# Side-chain requirements of a minibinder against a *Traorella massiliensis* thioredoxin fold protein

The target was a thioredoxin fold domain-containing protein from *Traorella massiliensis*, and the sequence used may represent a single domain. Its site combined a helical surface with neighbouring loops, presenting aromatic and aliphatic side chains among polar and acidic ones.

Target sequence: MKKLILGLCMSLALFGCSSQPSYDRSTDMGTIHTLSLDEVLERMENGETFMFAFTMESCHNCEDFKENILSDYIRDHGFEFNEVVLDNEKDPQSVYDFVAEHPNPADQIPEGYSETDVLTPTFYFVKDGEVEDIFVGANLTEKQFDEYIQKYQLDKVEEQE

Starting minibinder, 63 residues: NLTEDDVRYMALQDVKEQFDLDEDDEITIIIKEVEEDGEIYYIVFTFINGKLVMIRKFPKELQ

Predicted complex (target, then binder):
């Protein structure tokens, strides 16, 4: 004997989300900043939402990302791209301590490296002062980068602008 | 077990593979031995011309 098919609930969940962005995105040109690690830690302590990347001046993969993705992307997405340039860091212990506290995702670690090796570029996405996402390496696509920007609404239109 | 000389050699090879070095480039490698959760590690800081370029962690005892 078949069970009763009565009890269909009202399906408000069937109204599904639109594919439209859930927030207003700025089309102004974005900015690029160099931060020290101390400045990153201060912004995290203040509960800020932002992104930064570890880079180096002599980093081929960092140059590839900047040339192939960031240069075009930043022109019409009003967000702040921050970098901590390892060359400028005078306290390498604090850099190690940061990566030890925020280890690289296990599925993104190149062969022969560990979860606490400092790799460049490595992208950090901070929400309310906490590192929530980490992406390691130069194989970040523009689509993936944009998905992170949208996830954290880093290019939202400023209310006073 | 890995020694300080072992991890210094590995860090030197890494930097030679990842960077276009010339004969005038000065490579400095600083190694700290630390104990974390009852295991011993080497933390290896690598510099080119006084600029930090790499930090690696190696377990002293190979598994």
């Amino acid at each position: 004997m078949k069970k009763l098919i009565l009890g269909l609930c009202m399906s408000l969940a069937l109204f599904g989300c639109s594919s439209q962005p859930s927030y207003d995105r700025s089309t102004d040109m974005g900015t690029i900043h160099t931060l020290s690690l101390d400045e990153v830690l201060e912004r995290m302590e203040n509960g800020e939402t932002f992104m930064f990347a570890f880079t180096m001046e002599s980093c081929h993969n960092c140059e590839d990302f900047k040339e192939n993705i960031l240069s075009d992307y930043i022109r019409d997405h009003g967000f702040e791209f921050n970098e901590v340039v390892l060359d400028n860091e005078k306290d390498p212990q604090s850099v190690y301590d940061f990566v030890a506290e925020h280890p690289n995702p296990a599925d993104q670690i190149p062969e022969g490296y560990s979860e606490t090796d400092v790799l460049t570029p490595t992208f950090y996405f901070v929400k309310d002062g906490e590192v929530e996402d980490i992406f390691v390496g130069a194989n970040l696509t523009e689509k993936q980068f944009d998905e992170y920007i949208q996830k954290y609404q880093l290019d939202k239109v400023e209310e006073q602008e | 077990n890995l020694t300080e000389d072992d991890v210094r050699y590995m860090a030197l090879q890494d930097v030679k593979e990842q960077f276009d070095l010339d004969e005038d480039d000065e490579i400095t490698i600083i190694i700290k031995e630390v104990e974390e959760d009852g295991e011993i590690y080497y933390i290896v800081f690598t510099f080119i011309n006084g600029k930090l370029v790499m930090i690696r962690k190696f377990p002293k005892e190979l598994q």

All structures were computed, and every binding outcome was inferred from them rather than measured. Each step introduced one or more substitutions into the template, meaning the best design so far, and was judged against it.

In the starting model, three binder strands faced the target. The second lay against target Pro92, Gln93 and Tyr96, while the third formed a backbone hydrogen bond with target Val118 and reached the loop around target Asp117.

## The strands facing the target helix

The first step examined F47Y, on the second strand, where binder Phe47 rested against target Pro92. Predicted binding was diminished, and the template was kept. The tyrosine only grazed the proline, suggesting that the added hydroxyl prevented the ring from settling on this nonpolar surface.

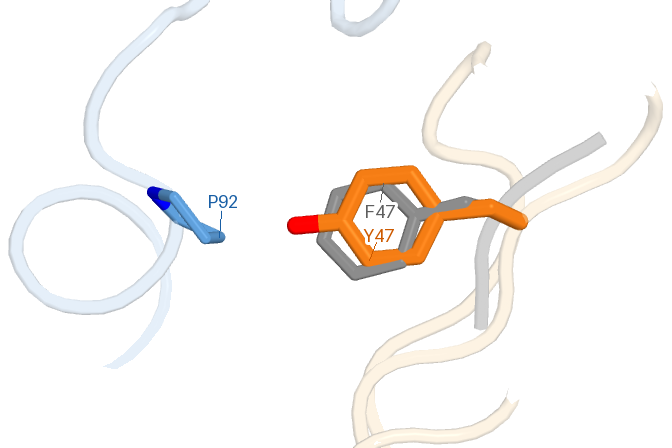
F47Y beside target Pro92, with the old side chain in gray, the new one in orange and target residues in blue. The close-ups each come from a single predicted structure, whose polar contacts are dashed; only those that persist from model to model count as bonds in the text.

V34E replaced a first-strand valine that had no stable contact with the target. If the binder took on this substitution, the models indicated, engagement would be roughly preserved. The glutamate merely brushed target Gln93 and Tyr96, perhaps too lightly to matter, and was not adopted at this step.

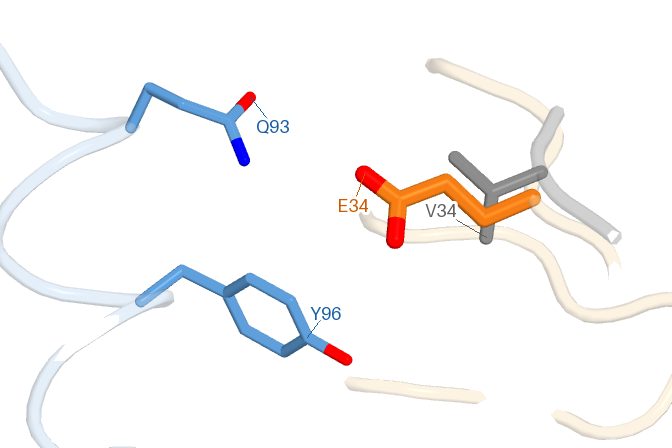
V34E with target Gln93 and Tyr96.

F45H altered the second-strand phenylalanine that lay across target Pro92, Gln93 and Tyr96. It rendered the binder far less sticky in the prediction and was discarded. No reliable bound arrangement emerged, so new contacts could not be assigned. The smaller, more polar histidine probably could not replace the broad hydrophobic face of the phenyl ring.

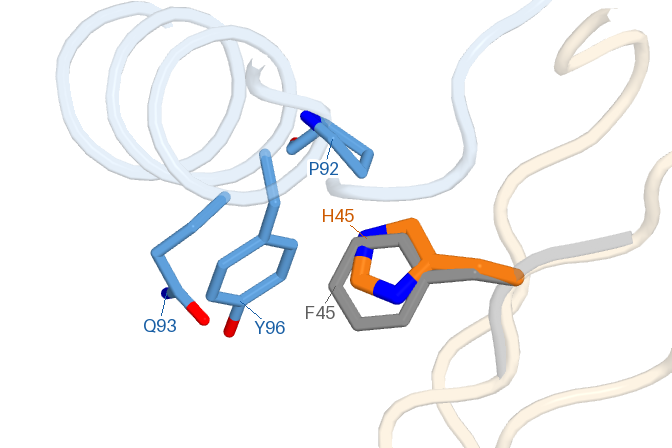
F45H laid onto the template's pose, with target Pro92, Gln93 and Tyr96.

V34E+E36R+I55V combined two first-strand substitutions with one on the third strand. Binder Val34 had no steady partner, Glu36 hydrogen-bonded to target Tyr96, and binder Ile55 contacted target Val95, Tyr96 and Val118. Modelled engagement intensified, and the variant became the template.

Binder Glu34 now lay against target Tyr96 and hydrogen-bonded to it, whereas binder Arg36 made no lasting contact and binder Lys57 lost its hydrogen bond to that tyrosine. Binder Val55 gave up target Val95 but retained the other packing and the backbone bond to target Val118. Since V34E alone had been neutral, the gain presumably required one or both of the other substitutions.

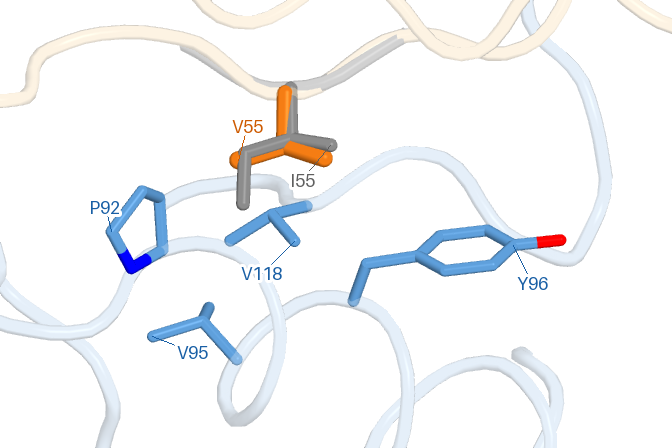
I55V with target Pro92, Val95, Tyr96 and Val118.

## The margins of the sheet and the target's Asp117 loop

I40T+M54A changed residues on the second and third strands, neither of which consistently touched the target. With this pair, the binder was predicted to bind more tightly, and both substitutions were carried forward. Neither new residue made a steady contact, so the contacts did not explain the improvement. An effect of the smaller side chains on the binder's own sheet remained a possibility.

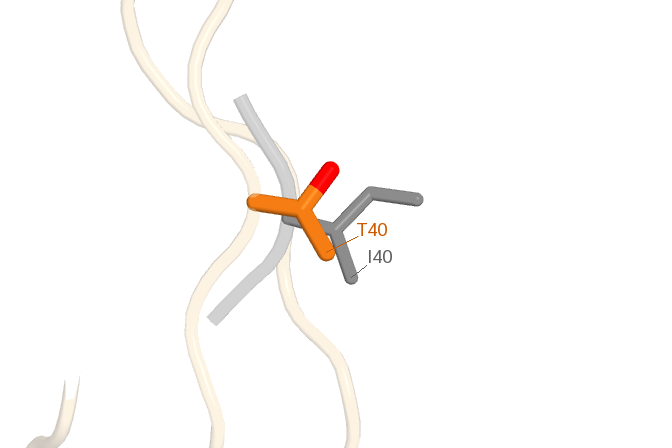
I40T, with no target residue near enough to be drawn.

K57S shortened a third-strand lysine that leaned on target Tyr96 and Thr116, hydrogen-bonded to the latter, and made a backbone hydrogen bond to target Asp117. The substitution was expected to raise affinity, and it entered the template.

Binder Ser57 kept the backbone bond and hydrogen-bonded to target Ser114 and Thr116. Its neighbours also rearranged: binder Arg36 gained hydrogen bonds to target Tyr96 and Thr116, and binder Glu34 moved from target Tyr96 to Gln93. A short hydroxyl side chain plausibly matched the loop's own hydroxyls while leaving room for the arginine.

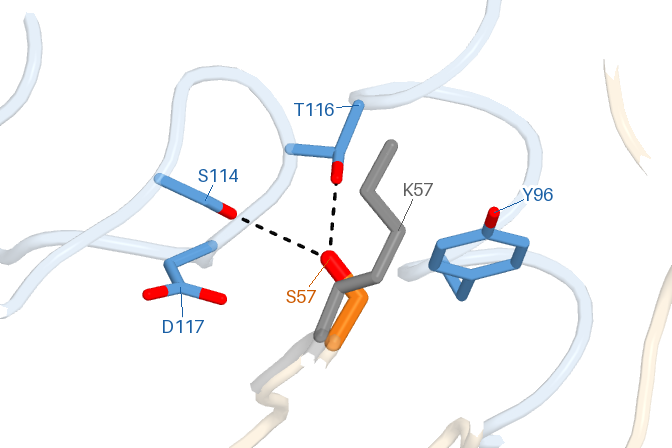
K57S with target Tyr96, Ser114, Thr116 and Asp117.

The next step examined F19L+S57D. Binder Phe19, in a loop, rested on target Met56 and Ser58, while binder Ser57 bonded to target Ser114, Thr116 and Asp117. Computed binding was diminished, and the template stood. The leucine scarcely reached the phenylalanine's partners. The aspartate preserved the serine's hydrogen bonds and added a bond to target Tyr96, but placed negative charge near target Asp117. Lost packing, repulsion or both could have been responsible.

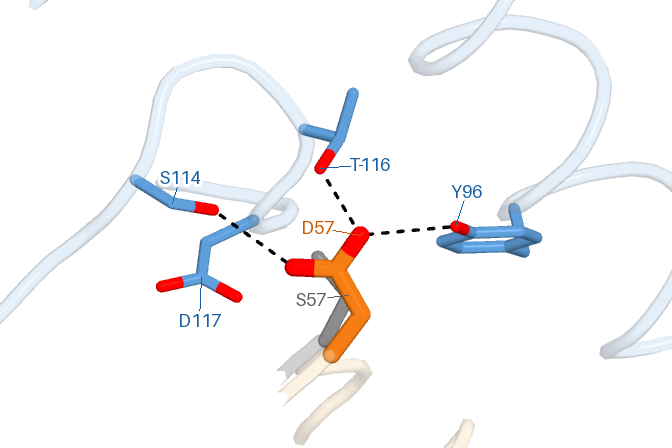
S57D with target Tyr96, Ser114, Thr116 and Asp117.

E34D+A54T+R56Q spanned the first and third strands. Binder Glu34 hydrogen-bonded to target Gln93, and binder Ala54 grazed target Leu86. Binder Arg56 lay against target Tyr113 and Asp117, forming a salt bridge with the aspartate and a hydrogen bond to the backbone of target Gly112. Were the binder to take on all three, its predicted engagement would be severely impaired, so none was retained.

Binder Gln56 kept only its packing against target Asp117. Binder Asp34 turned to target Tyr96, and binder Thr54 found no regular partner. Losing the arginine's charge and reach was a plausible cause, although this step did not isolate it.

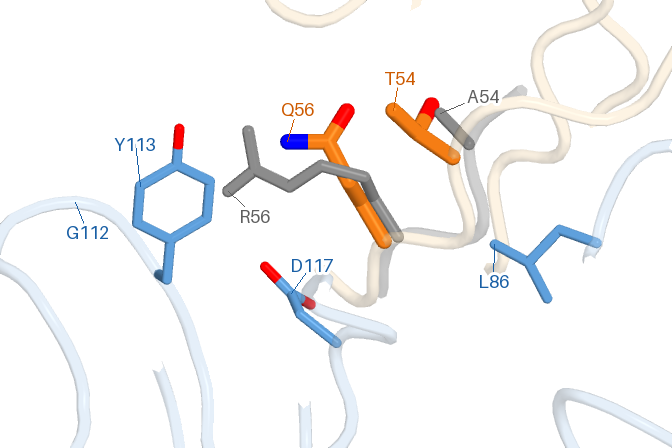
R56Q and A54T with target Leu86, Gly112, Tyr113 and Asp117.

## The polar contacts around the helix and loops

E34V+S57K restored two starting residues, replacing the glutamate bonded to target Gln93 and the serine bonded to target Ser114, Thr116 and Asp117. This left the modelled binder much less sticky, and the template was unchanged. The binder adopted a different pose, with its Lys57 forming a salt bridge to target Asp72 and its Val34 skimming target Glu67. The replaced polar residues may therefore have helped to specify where it docked.

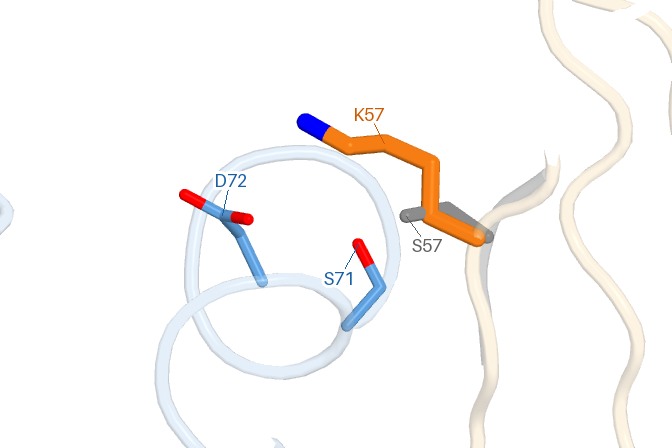
S57K with target Ser71 and Asp72, the old binder laid onto the new pose.

R36E+S57K paired the same serine replacement with reversion of binder Arg36, which hydrogen-bonded to target Tyr96 and Thr116. Predicted engagement waned sharply, and the variant was set aside. Both new side chains bonded to target Tyr96, but the links to target Ser114 and Thr116 disappeared, as did that between binder Glu34 and target Gln93. Bonds to the tyrosine apparently could not replace a network extending into the loop, consistent with the earlier advantage of serine over lysine.

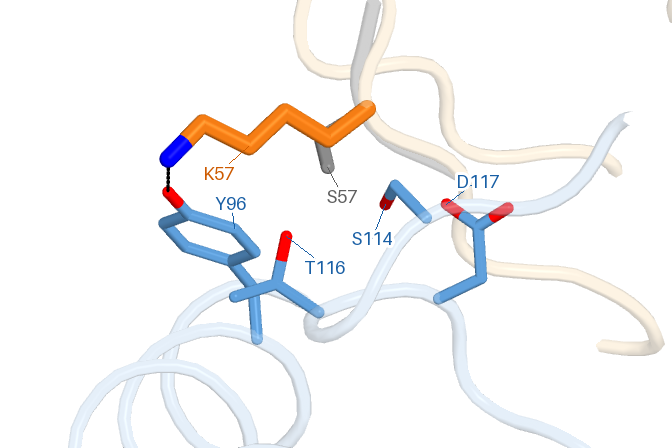
S57K with target Tyr96, Ser114, Thr116 and Asp117.

E34D alone shortened the glutamate that bonded to target Gln93 and sat near the like charge of target Asp97. With it, the binder appeared in the models to bind about as tightly, and the template kept glutamate. The aspartate packed against and hydrogen-bonded to target Tyr96, while binder Ser57 lost its bond to target Ser114, possibly an even exchange. This suggested that the large loss with E34D+A54T+R56Q had depended on at least one of the other two substitutions.

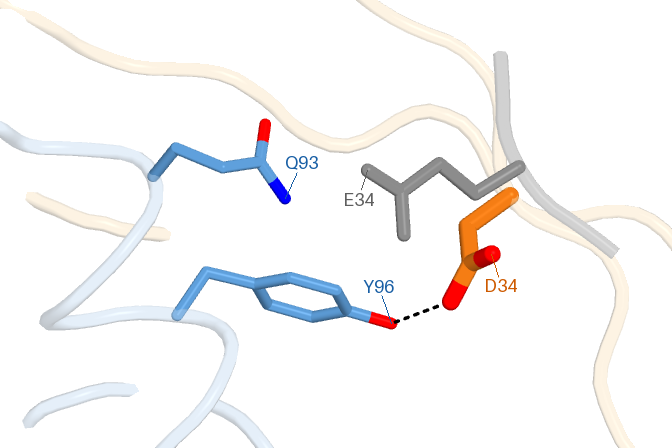
E34D with target Gln93 and Tyr96.

Q18M lay in the binder's first helix. Binder Gln18 had hydrogen-bonded to target Tyr113 in the starting design but had no steady contact in the template. The substitution was expected to leave affinity essentially intact and was not adopted. Methionine likewise found no partner, which probably explained the tolerance, although binder Arg36 lost its hold on target Thr116.

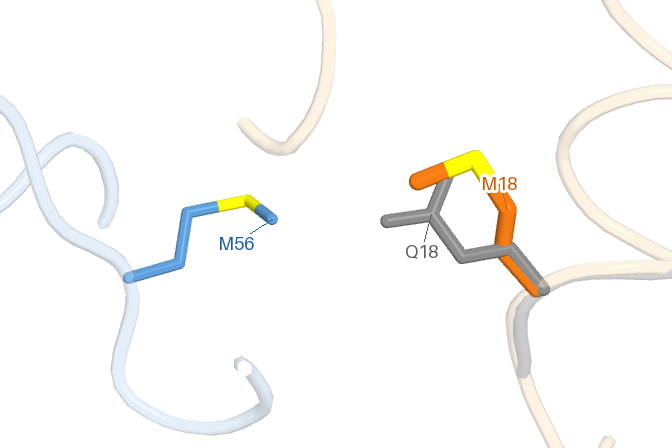
Q18M with target Met56.

E34Y+A54Y placed tyrosines where the binder had bonded to target Gln93 and lightly touched target Leu86. When the pair was examined, predicted binding was greatly diminished, and it was dropped. Neither ring made a stable target contact. The pose shifted, separating binder Arg36 from target Tyr96 and binder Ser57 from target Ser114. Added bulk at either position may have disturbed the seating of the sheet.

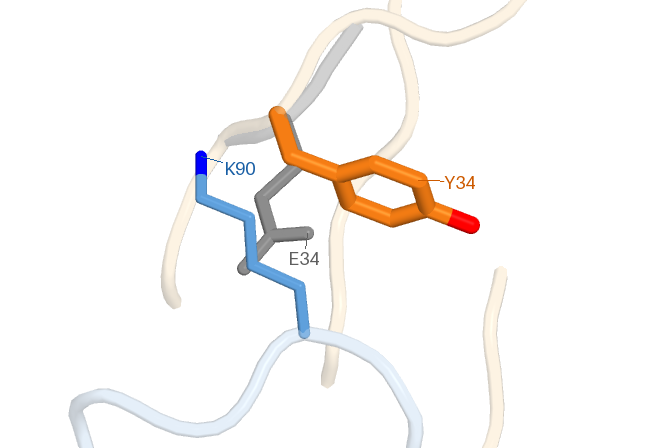
E34Y with target Lys90, the old binder laid onto the new pose.

## The hydrophobic patches and the third strand

F19N+I43V+L52Y changed three packing residues. Binder Phe19 contacted target Met56 and Ser58, binder Ile43 on the second strand met target Tyr96, and binder Leu52 on the third covered target Leu86 and Pro92. If the binder took on this set, its engagement was predicted to be badly impaired, and the template remained.

The asparagine hydrogen-bonded to target Ser58 but lost target Met56, the valine still met target Tyr96, and the tyrosine added target Val95 to the leucine's contacts. Removal of the binder's Phe19 ring was a candidate cause, as in F19L+S57D, though it was never tested alone.

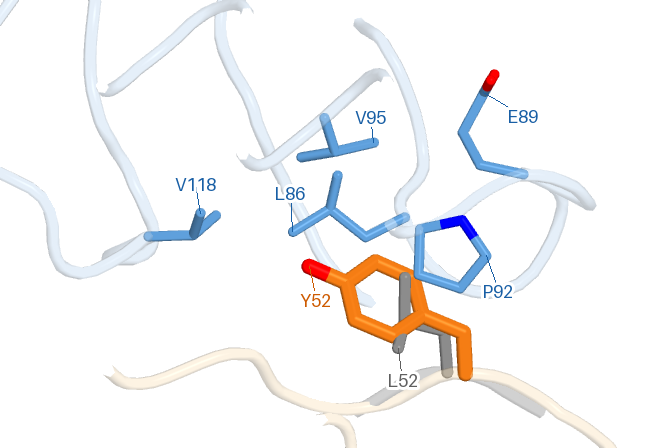
L52Y with target Leu86, Glu89, Pro92, Val95 and Val118.

F47K+K51H+L52K replaced binder Phe47 and Leu52, which together covered target Pro92 and Leu86, along with binder Lys51, which formed a salt bridge with target Glu57 and lay against target Asp87. The combination made the binder far less sticky by computation and was rejected. The variant could not be placed on the target with confidence. Lysines were probably costly to bury against a nonpolar patch, and a largely neutral histidine would poorly sustain the salt bridge.

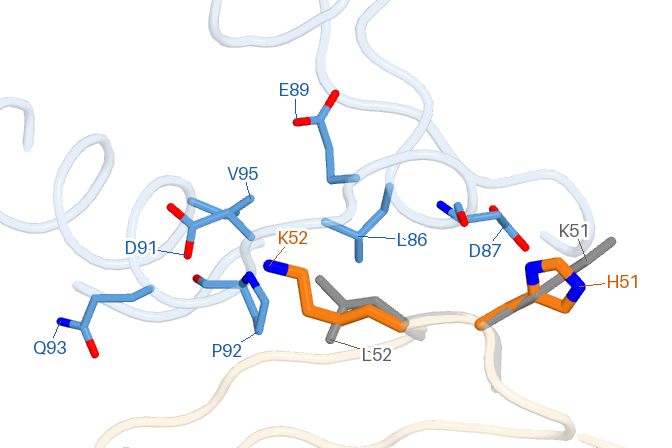
L52K and K51H laid onto the template's pose, with target residues including Leu86, Asp87, Pro92 and Val95.

R36Q+A54Q+R56K altered the arginine bonded to target Tyr96 and Thr116, the alanine beside target Leu86, and the arginine engaging target Gly112, Tyr113 and Asp117. Modelled engagement waned steeply, leaving the template in place. Binder Gln36 only brushed target Tyr96 and Ala100, and binder Gln54 had no consistent contact. Binder Lys56 retained the packing and the hydrogen bond but not the salt bridge to target Asp117. Positive charge alone thus seemed unable to reproduce arginine's geometry, although all three substitutions could have contributed.

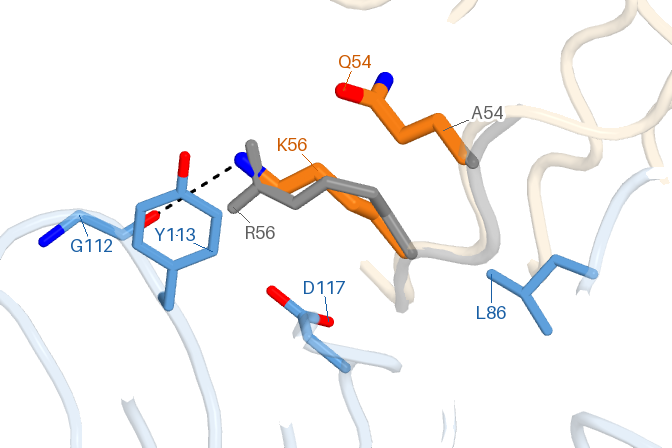
R56K and A54Q with target Leu86, Gly112, Tyr113 and Asp117.

V55F enlarged the third-strand valine that sat among target Val95, Tyr96 and Val118 and paired its backbone with that of Val118. The substitution was expected to lower affinity greatly and was not kept. The ring reached target Met56, Leu86 and Pro92, but the backbone bond and the contact with target Tyr96 were lost. Binder Phe19 also left target Met56, and binder Phe47 left target Pro92. The larger side chain apparently gained its contacts by displacing established ones.

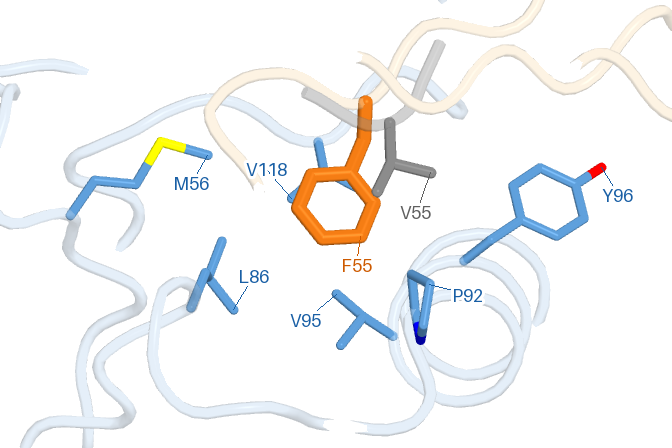
V55F with target Met56, Leu86, Pro92, Val95, Tyr96 and Val118.

## The interface as a whole

The best design was the template established by K57S, carrying V34E+E36R+I40T+M54A+I55V+K57S. Its predicted binding was far better than that of the starting design, and its interface was modelled with confidence.

Final sequence: NLTEDDVRYMALQDVKEQFDLDEDDEITIIIKEEERDGETYYIVFTFINGKLVAVRSFPKELQ

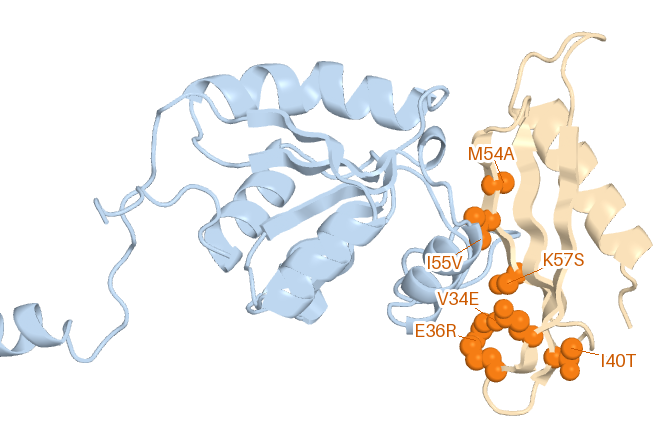
The final complex, with the target in pale blue, the binder in pale orange and side chains that differ from the start as orange spheres.

The predictions favoured a hydrophobic centre, formed by binder Ile43, Phe45, Phe47, Leu52 and Val55, over target Leu86, Pro92, Val95, Tyr96 and Val118. Single substitutions gave the firmest support to phenylalanine at binder positions 45 and 47, and to a compact aliphatic residue at 55 that preserved backbone pairing. Binder Phe19 against target Met56, and binder Lys51 opposite target Glu57, were supported only by contacts and combined substitutions.

Along the target's Asp117 loop, the models preferred a small hydrogen-bonding serine at binder position 57 and, less directly, arginines at 36 and 56. Binder position 34 accepted either acidic residue, 18 tolerated methionine, and the small Thr40 and Ala54 were favoured as a pair. The predictions argued against polar or charged groups in the hydrophobic centre and an aromatic ring at binder position 55. More tentatively, they disfavoured bulk at binder positions 34 and 54 and negative charge beside target Asp117.